Interviewer: The target is an AbrB/MazE/SpoVT family DNA-binding domain-containing protein from Priestia.

Target sequence: MKSTGIECVIREGGRVVIPSKLRSILAIRNKDILEIKKEHETIFLTKHDFVSVSIQEGYWYNPVDSKGRIVIPEDIRIQLNINNRDVLLVYMEDEFLVLKKQVE

Starting minibinder: SIEEARKEILKFIDNAIARLKKAFKQSKNKEIIESEEVEELVKDISSGFAKMVNDFQKYSSGKITEDEFQKLFNETAKEVEKLVKKVIALLKQ

Computed backbone of the complex, before any changes:
Amino acid sequence: MKSTGIECVIREGGRVVIPSKLRSILAIRNKDILEIKKEHETIFLTKHDFVSVSIQEGYWYNPVDSKGRIVIPEDIRIQLNINNRDVLLVYMEDEFLVLKKQVE
Amino acid sequence: SIEEARKEILKFIDNAIARLKKAFKQSKNKEIIESEEVEELVKDISSGFAKMVNDFQKYSSGKITEDEFQKLFNETAKEVEKLVKKVIALLKQ
Repeated sequence: MKSTGIECVIREGGRVVIPSKLRSILAIRNKDILEIKKEHETIFLTKHDFVSVSIQEGYWYNPVDSKGRIVIPEDIRIQLNINNRDVLLVYMEDEFLVLKKQVE
Repeated sequence: SIEEARKEILKFIDNAIARLKKAFKQSKNKEIIESEEVEELVKDISSGFAKMVNDFQKYSSGKITEDEFQKLFNETAKEVEKLVKKVIALLKQ
């Protein structure tokens, strides 16, 4: 897991802006679907192709909007106690964006 | 039931994907296959699939009723079906 040195902030409705540099590296564009899952205290996001992956329990699928934003699912936000204006640390691993709530 | 709803979504998505794969395989027009119009339609179809899955998760977790889920699913399915047919029609040109 590679630290990017980047932080992102949860906004109203669970929206986070994916930094444009990271979107470029991962080829994430408007309307692309991200598969989102939680493992322990960590959120994983990756581009999703419905041809390759069936529906699984505990997985969420949200589109990236025109401003590069993605909604972190409400169930995940509740489970990790993530609230409006909270800060998430951003990491990269292969094709994954990895988010961890800043613990203090 | 939750399992019946899950199977209904999977059946719809699998059928739509199979129809699209067949149309892409049979198309001889590379310019249309690689066009921005087809690309955007496929993205819109994928967004419809994602909405179906997310609405199911809301139903599965008790946030919406089965009737609400079925209404949302039927509305999204109608929209996606129109898009699938449009892609197929374009690919046959």

All structures and binding effects here are predicted, not measured.

What does the binder variant E39->Y/D44->E do?

Designer: E39 and D44 form salt bridges with target R29 and K31, respectively. The variant is expected to be a weaker binder than the start, which remains the baseline. It cannot be placed reliably on the target, so its contacts are unknown.

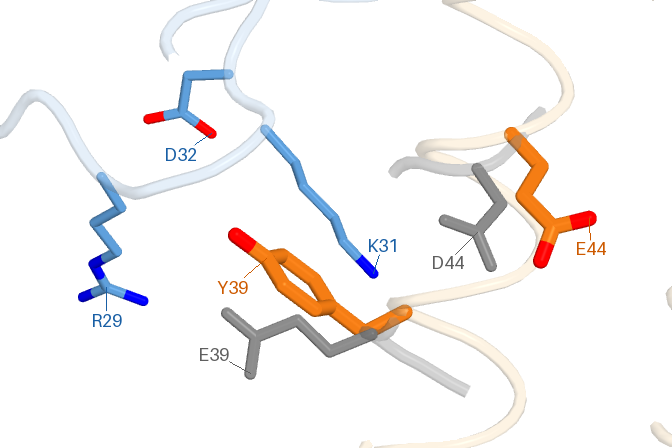
E39->Y/D44->E near target R29, K31 and D32, with old side chains gray, new ones orange and target residues blue. Here and below, any dashes link polar atoms that lie close in one sampled model; a bond that most other predictions lack is treated as absent in the text.

Interviewer: What about S47->I/S61->K?

Designer: Both serines, on helix 3, only graze the target. This is expected to be a much stronger binder and becomes the baseline. I47 packs against target K31, I33 and P63, while K61 meets target W60 and bridges to E57 and D75. Nonpolar burial and charge pairing may both contribute.

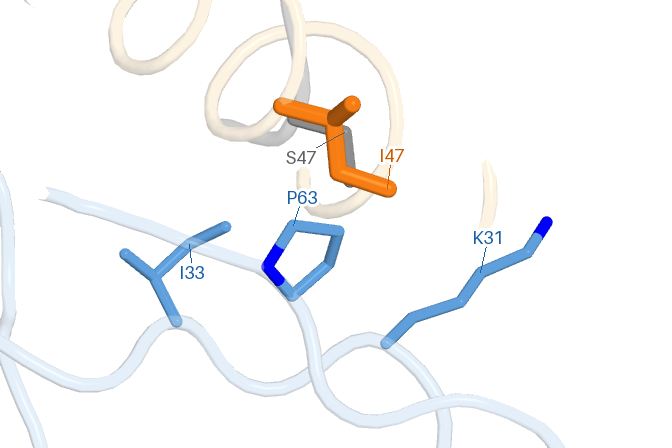
S47->I beside target K31, I33 and P63.

Interviewer: And L10->Y/D44->W?

Designer: L10, on helix 1, rests against target V53 and I55; D44 pairs with target K31. A weaker binder is expected. Y10 makes only glancing contact, and W44 replaces a salt bridge with packing. Either loss could matter.

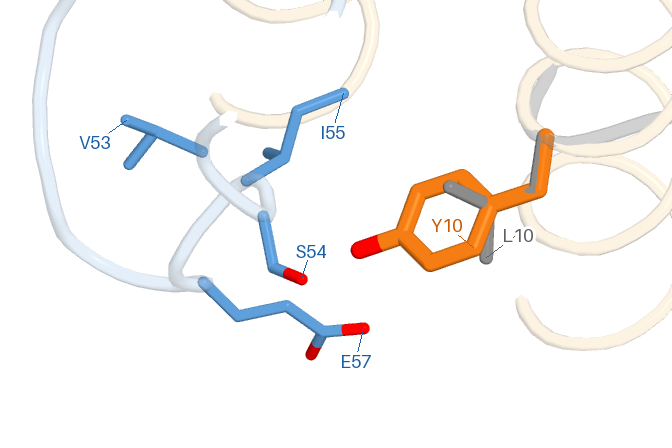
L10->Y near target V53, S54, I55 and E57.

Interviewer: How does L10->F/A50->I fare?

Designer: L10 touches target V53 and I55, and A50 nestles among target I33, F50 and Y61. It is expected to be a much weaker binder. F10 loses target V53 and I50 loses target F50, suggesting that extra bulk disturbs a close fit.

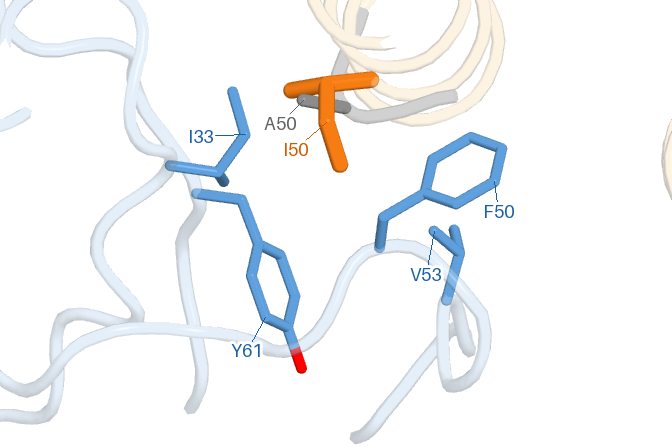
A50->I with target I33, F50, V53 and Y61.

Interviewer: What happens with R6->F/V53->Y?

Designer: Both original residues lean on target I55. Binding is expected to stay about the same. Y53 adds hydrogen bonds to the target backbone at Q56 and G58, but binder I9 and L10 lose target I55, perhaps cancelling the gain.

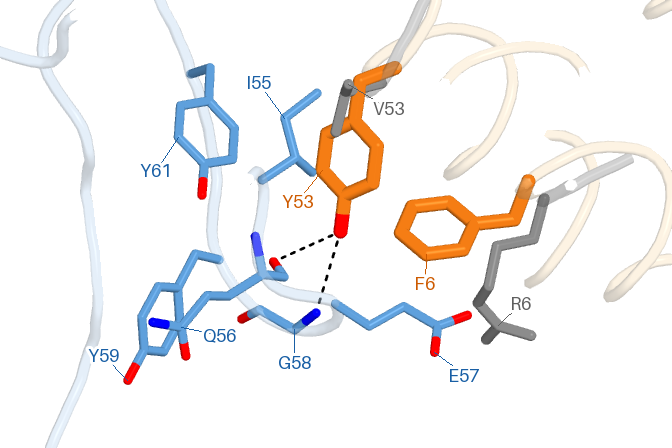
R6->F/V53->Y near target I55, Q56, G58 and Y61.

Interviewer: And E40->D/F49->I?

Designer: E40 pairs with target K31, and F49 lies against target F50. The variant is expected to be a stronger binder, so both substitutions join the baseline. Both contacts persist, and binder K21 gains a hydrogen bond to the backbone of target V51. Smaller side chains may let the surfaces settle together.

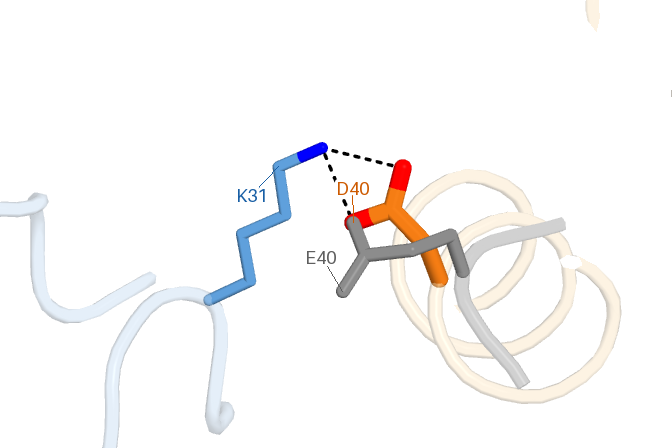
E40->D beside target K31.

Interviewer: What about R6->W/I17->L?

Designer: R6 hydrogen-bonds to the backbone of target I55, and I17 touches target V51. This is expected to be a weaker binder. W6 spreads across target I55 to E57, but binder L10 and I13 lose target V53 and K21 loses its bond, possibly because helix 1 shifts.

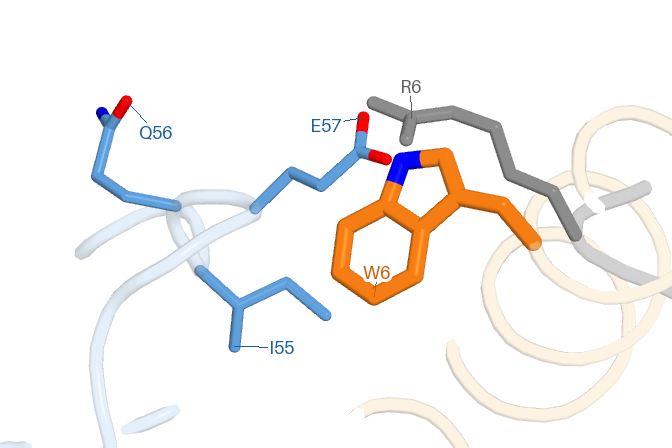
R6->W against target I55, Q56 and E57.

Interviewer: How about I49->K/K61->R?

Designer: I49 contacts target F50; K61 bridges to target E57 and touches W60 and D75. A much weaker binder is expected. K49 hydrogen-bonds to target H48 and nearby backbone, which may not repay placing a charge in a nonpolar patch. R61 pairs with target D75 instead of E57.

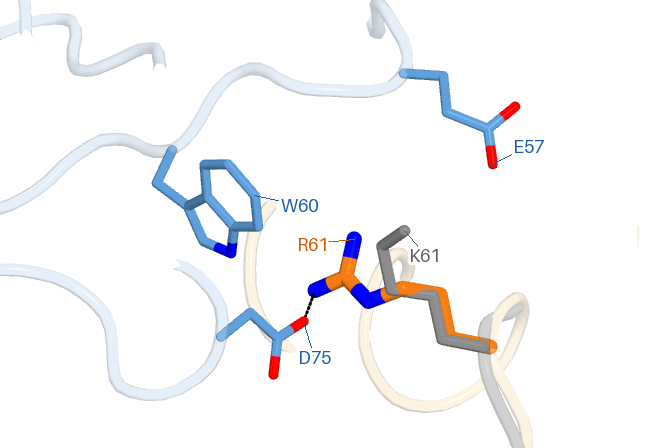
K61->R among target E57, W60 and D75.

Interviewer: And K43->Y/Q57->M?

Designer: K43 pairs with target D32 and bonds to the N30 backbone; Q57 bonds to the target backbone at Q56 and Y59. This is expected to be a far weaker binder. No reliable binding arrangement emerges, though losing those polar anchors is a plausible cause.

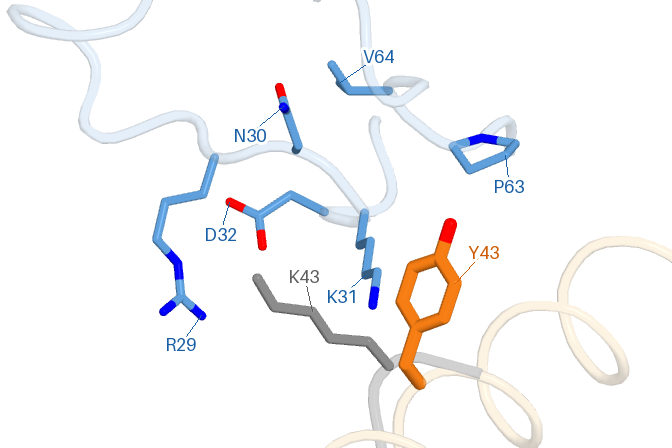
K43->Y near target R29, N30, K31 and D32.

Interviewer: What does E39->V/K43->N do?

Designer: In this baseline E39 has no stable partner, while K43 engages target N30, K31 and D32. The result is expected to be a much weaker binder. N43 keeps only the K31 contact, suggesting that lysine's reach and charge matter.

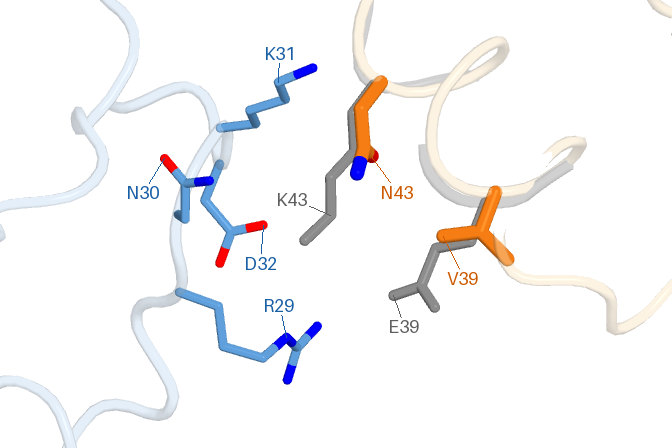
E39->V/K43->N near target R29, N30, K31 and D32.

Interviewer: And D14->E/K61->R?

Designer: D14 skims target V53, and K61 pairs with target E57. A weaker binder is expected. E14 finds no lasting contact, and R61 again trades target E57 for D75. Arginine's broad tip may fit less well despite carrying the same charge.

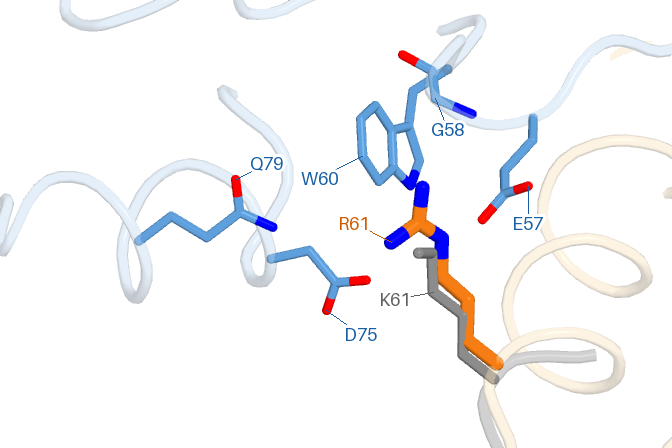
K61->R with target E57, W60, D75 and Q79.

Interviewer: What about S46->D/K61->E?

Designer: S46 brushes target I33 and F50; K61 sits by target E57 and D75. The variant is expected to be a much weaker binder. D46 lies near target D49 and E61 near target D75, so repulsion probably compounds the lost salt bridge.

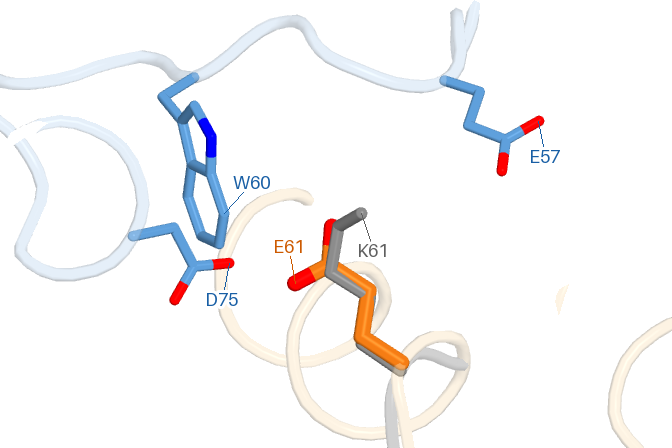
K61->E near target E57, W60 and D75.

Interviewer: How does I13->Y/I17->W compare?

Designer: These isoleucines meet target V53 and V51, respectively. A far weaker binder is expected. Y13 gains hydrogen bonds to the target backbone, but W17 and binder K21 lose their hold on target V51. The rings may be too large for this face of helix 1.

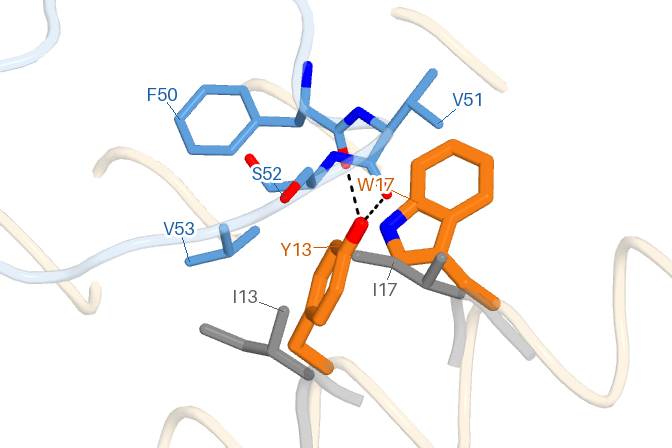
I13->Y/I17->W along target F50, V51, S52 and V53.

Interviewer: And I13->M/I49->F?

Designer: I13 touches target V53, and I49 target F50. It is expected to be a comparable binder, so the baseline stays. Both contacts survive, and M13 also reaches target F50, perhaps offsetting the loss of binder K21's hydrogen bond.

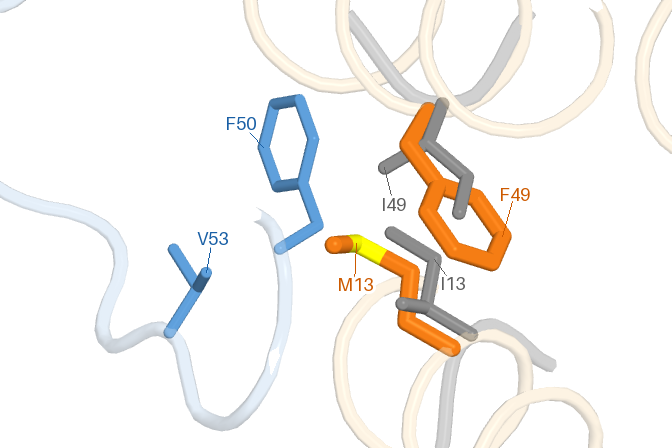
I13->M/I49->F beside target F50 and V53.

Interviewer: What comes of E4->K/Q57->N?

Designer: E4 has no regular partner; Q57 bonds to the target backbone at Q56 and Y59 and touches W60. Expected binding is essentially unchanged. K4 stays uninvolved, while N57 keeps the Y59 bond and W60 contact, so a shorter amide seems sufficient.

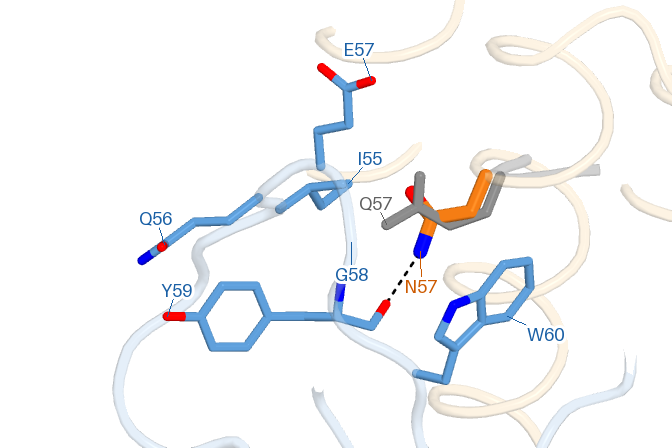
Q57->N near target Q56, Y59 and W60.

Interviewer: And L10->M/K61->H?

Designer: L10 covers target V53 and I55, and K61 engages target E57, W60 and D75. This is expected to be a weaker binder. M10 keeps only I55, and H61 makes little contact, probably because histidine is shorter and mostly uncharged.

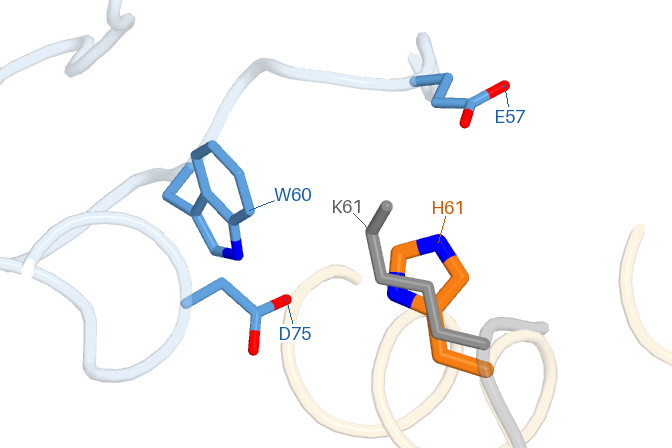
K61->H near target E57, W60 and D75.

Interviewer: What about E39->W/I47->T?

Designer: E39 lacks a stable contact, while I47 fits against target K31, I33 and P63. The pair is expected to make a weaker binder. W39 finds no partner and T47 retains only P63, suggesting that threonine is too small and polar for this patch.

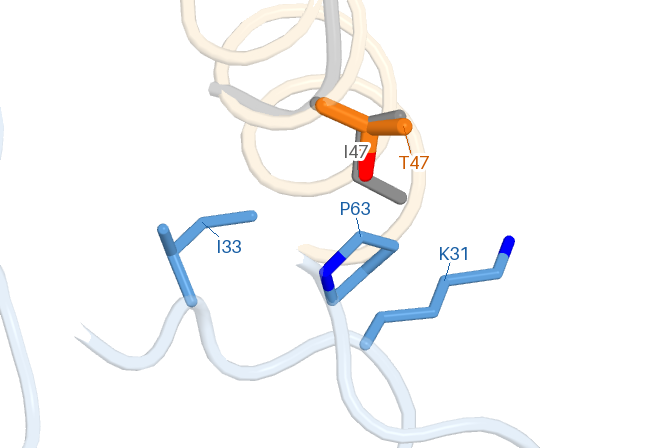
I47->T beside target K31, I33 and P63.

Interviewer: How does V53->I/K58->R fare?

Designer: Binder V53 contacts target I55 and Y61, and K58 lies against target W60. The variant is expected to be a stronger binder and becomes the baseline. I53 additionally reaches target F50, while R58 keeps W60. The added carbon at position 53 may fill a gap, though neither substitution is assessed alone.

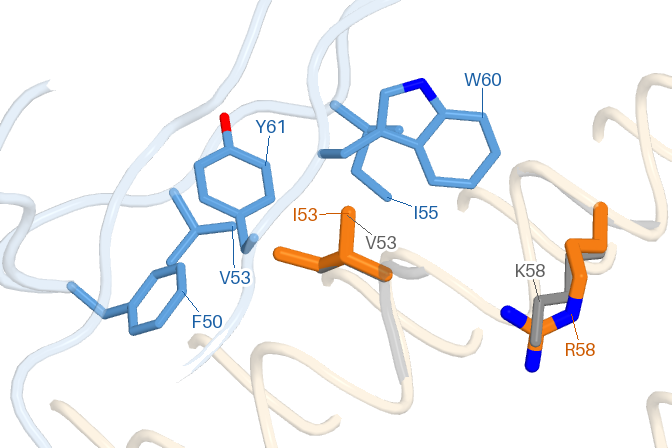
V53->I/K58->R with target F50, I55, W60 and Y61.

Interviewer: And I13->V/Q57->F?

Designer: I13 touches target V53, and Q57 now bonds to the target backbone at G58 and Y59. A much weaker binder is expected. V13 keeps its contact; F57 lies along target I55 to E57 but cannot form those hydrogen bonds, the likelier cost.

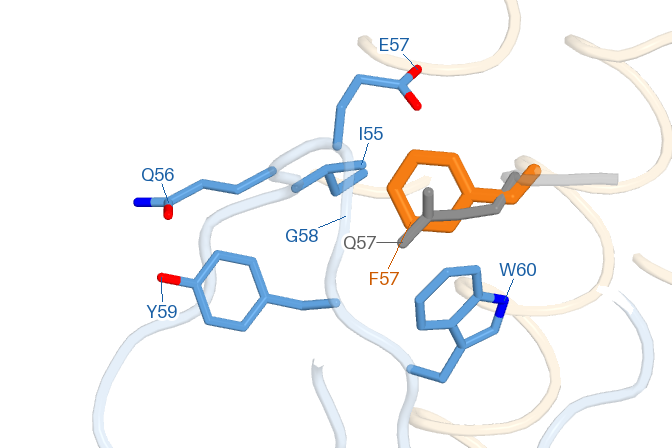
Q57->F along target residues I55 to W60.

Interviewer: Which design comes out best overall?

Designer: The one carrying E40->D/S47->I/F49->I/V53->I/K58->R/S61->K, which is expected to be a much stronger binder than the start.

Its sequence: SIEEARKEILKFIDNAIARLKKAFKQSKNKEIIESEEVEDLVKDISIGIAKMINDFQRYSKGKITEDEFQKLFNETAKEVEKLVKKVIALLKQ

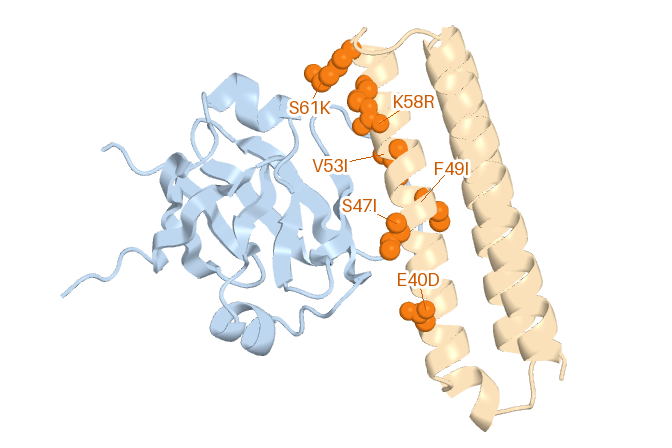
The final complex, with the target pale blue, the binder pale orange and side chains that differ from the start as orange spheres.

Interviewer: What does this target want from a binder?

Designer: The substitutions come in pairs, so preferences at single positions are inferences. The predictions favor a compact nonpolar face on helix 3: isoleucines at 47, 49 and 53 around a small A50, covering target I33, F50, I55, Y61 and P63. On helix 1, they favor aliphatic L10, I13 and I17 along the target loop from F50 to I55.

Around that core, they favor acids at 40 and 44 for target K31, lysine at 43 for target D32, and lysine at 61 for target E57. Amides at 54 and 57 hydrogen-bond to the target backbone, and a long side chain at 58 covers target W60.

They disfavor variants with aromatic rings at 10 or 17, extra bulk at 50, polar residues at 47 or 49, nonpolar residues at 57, replacements for K43 or K61, or acids facing target D49 and D75.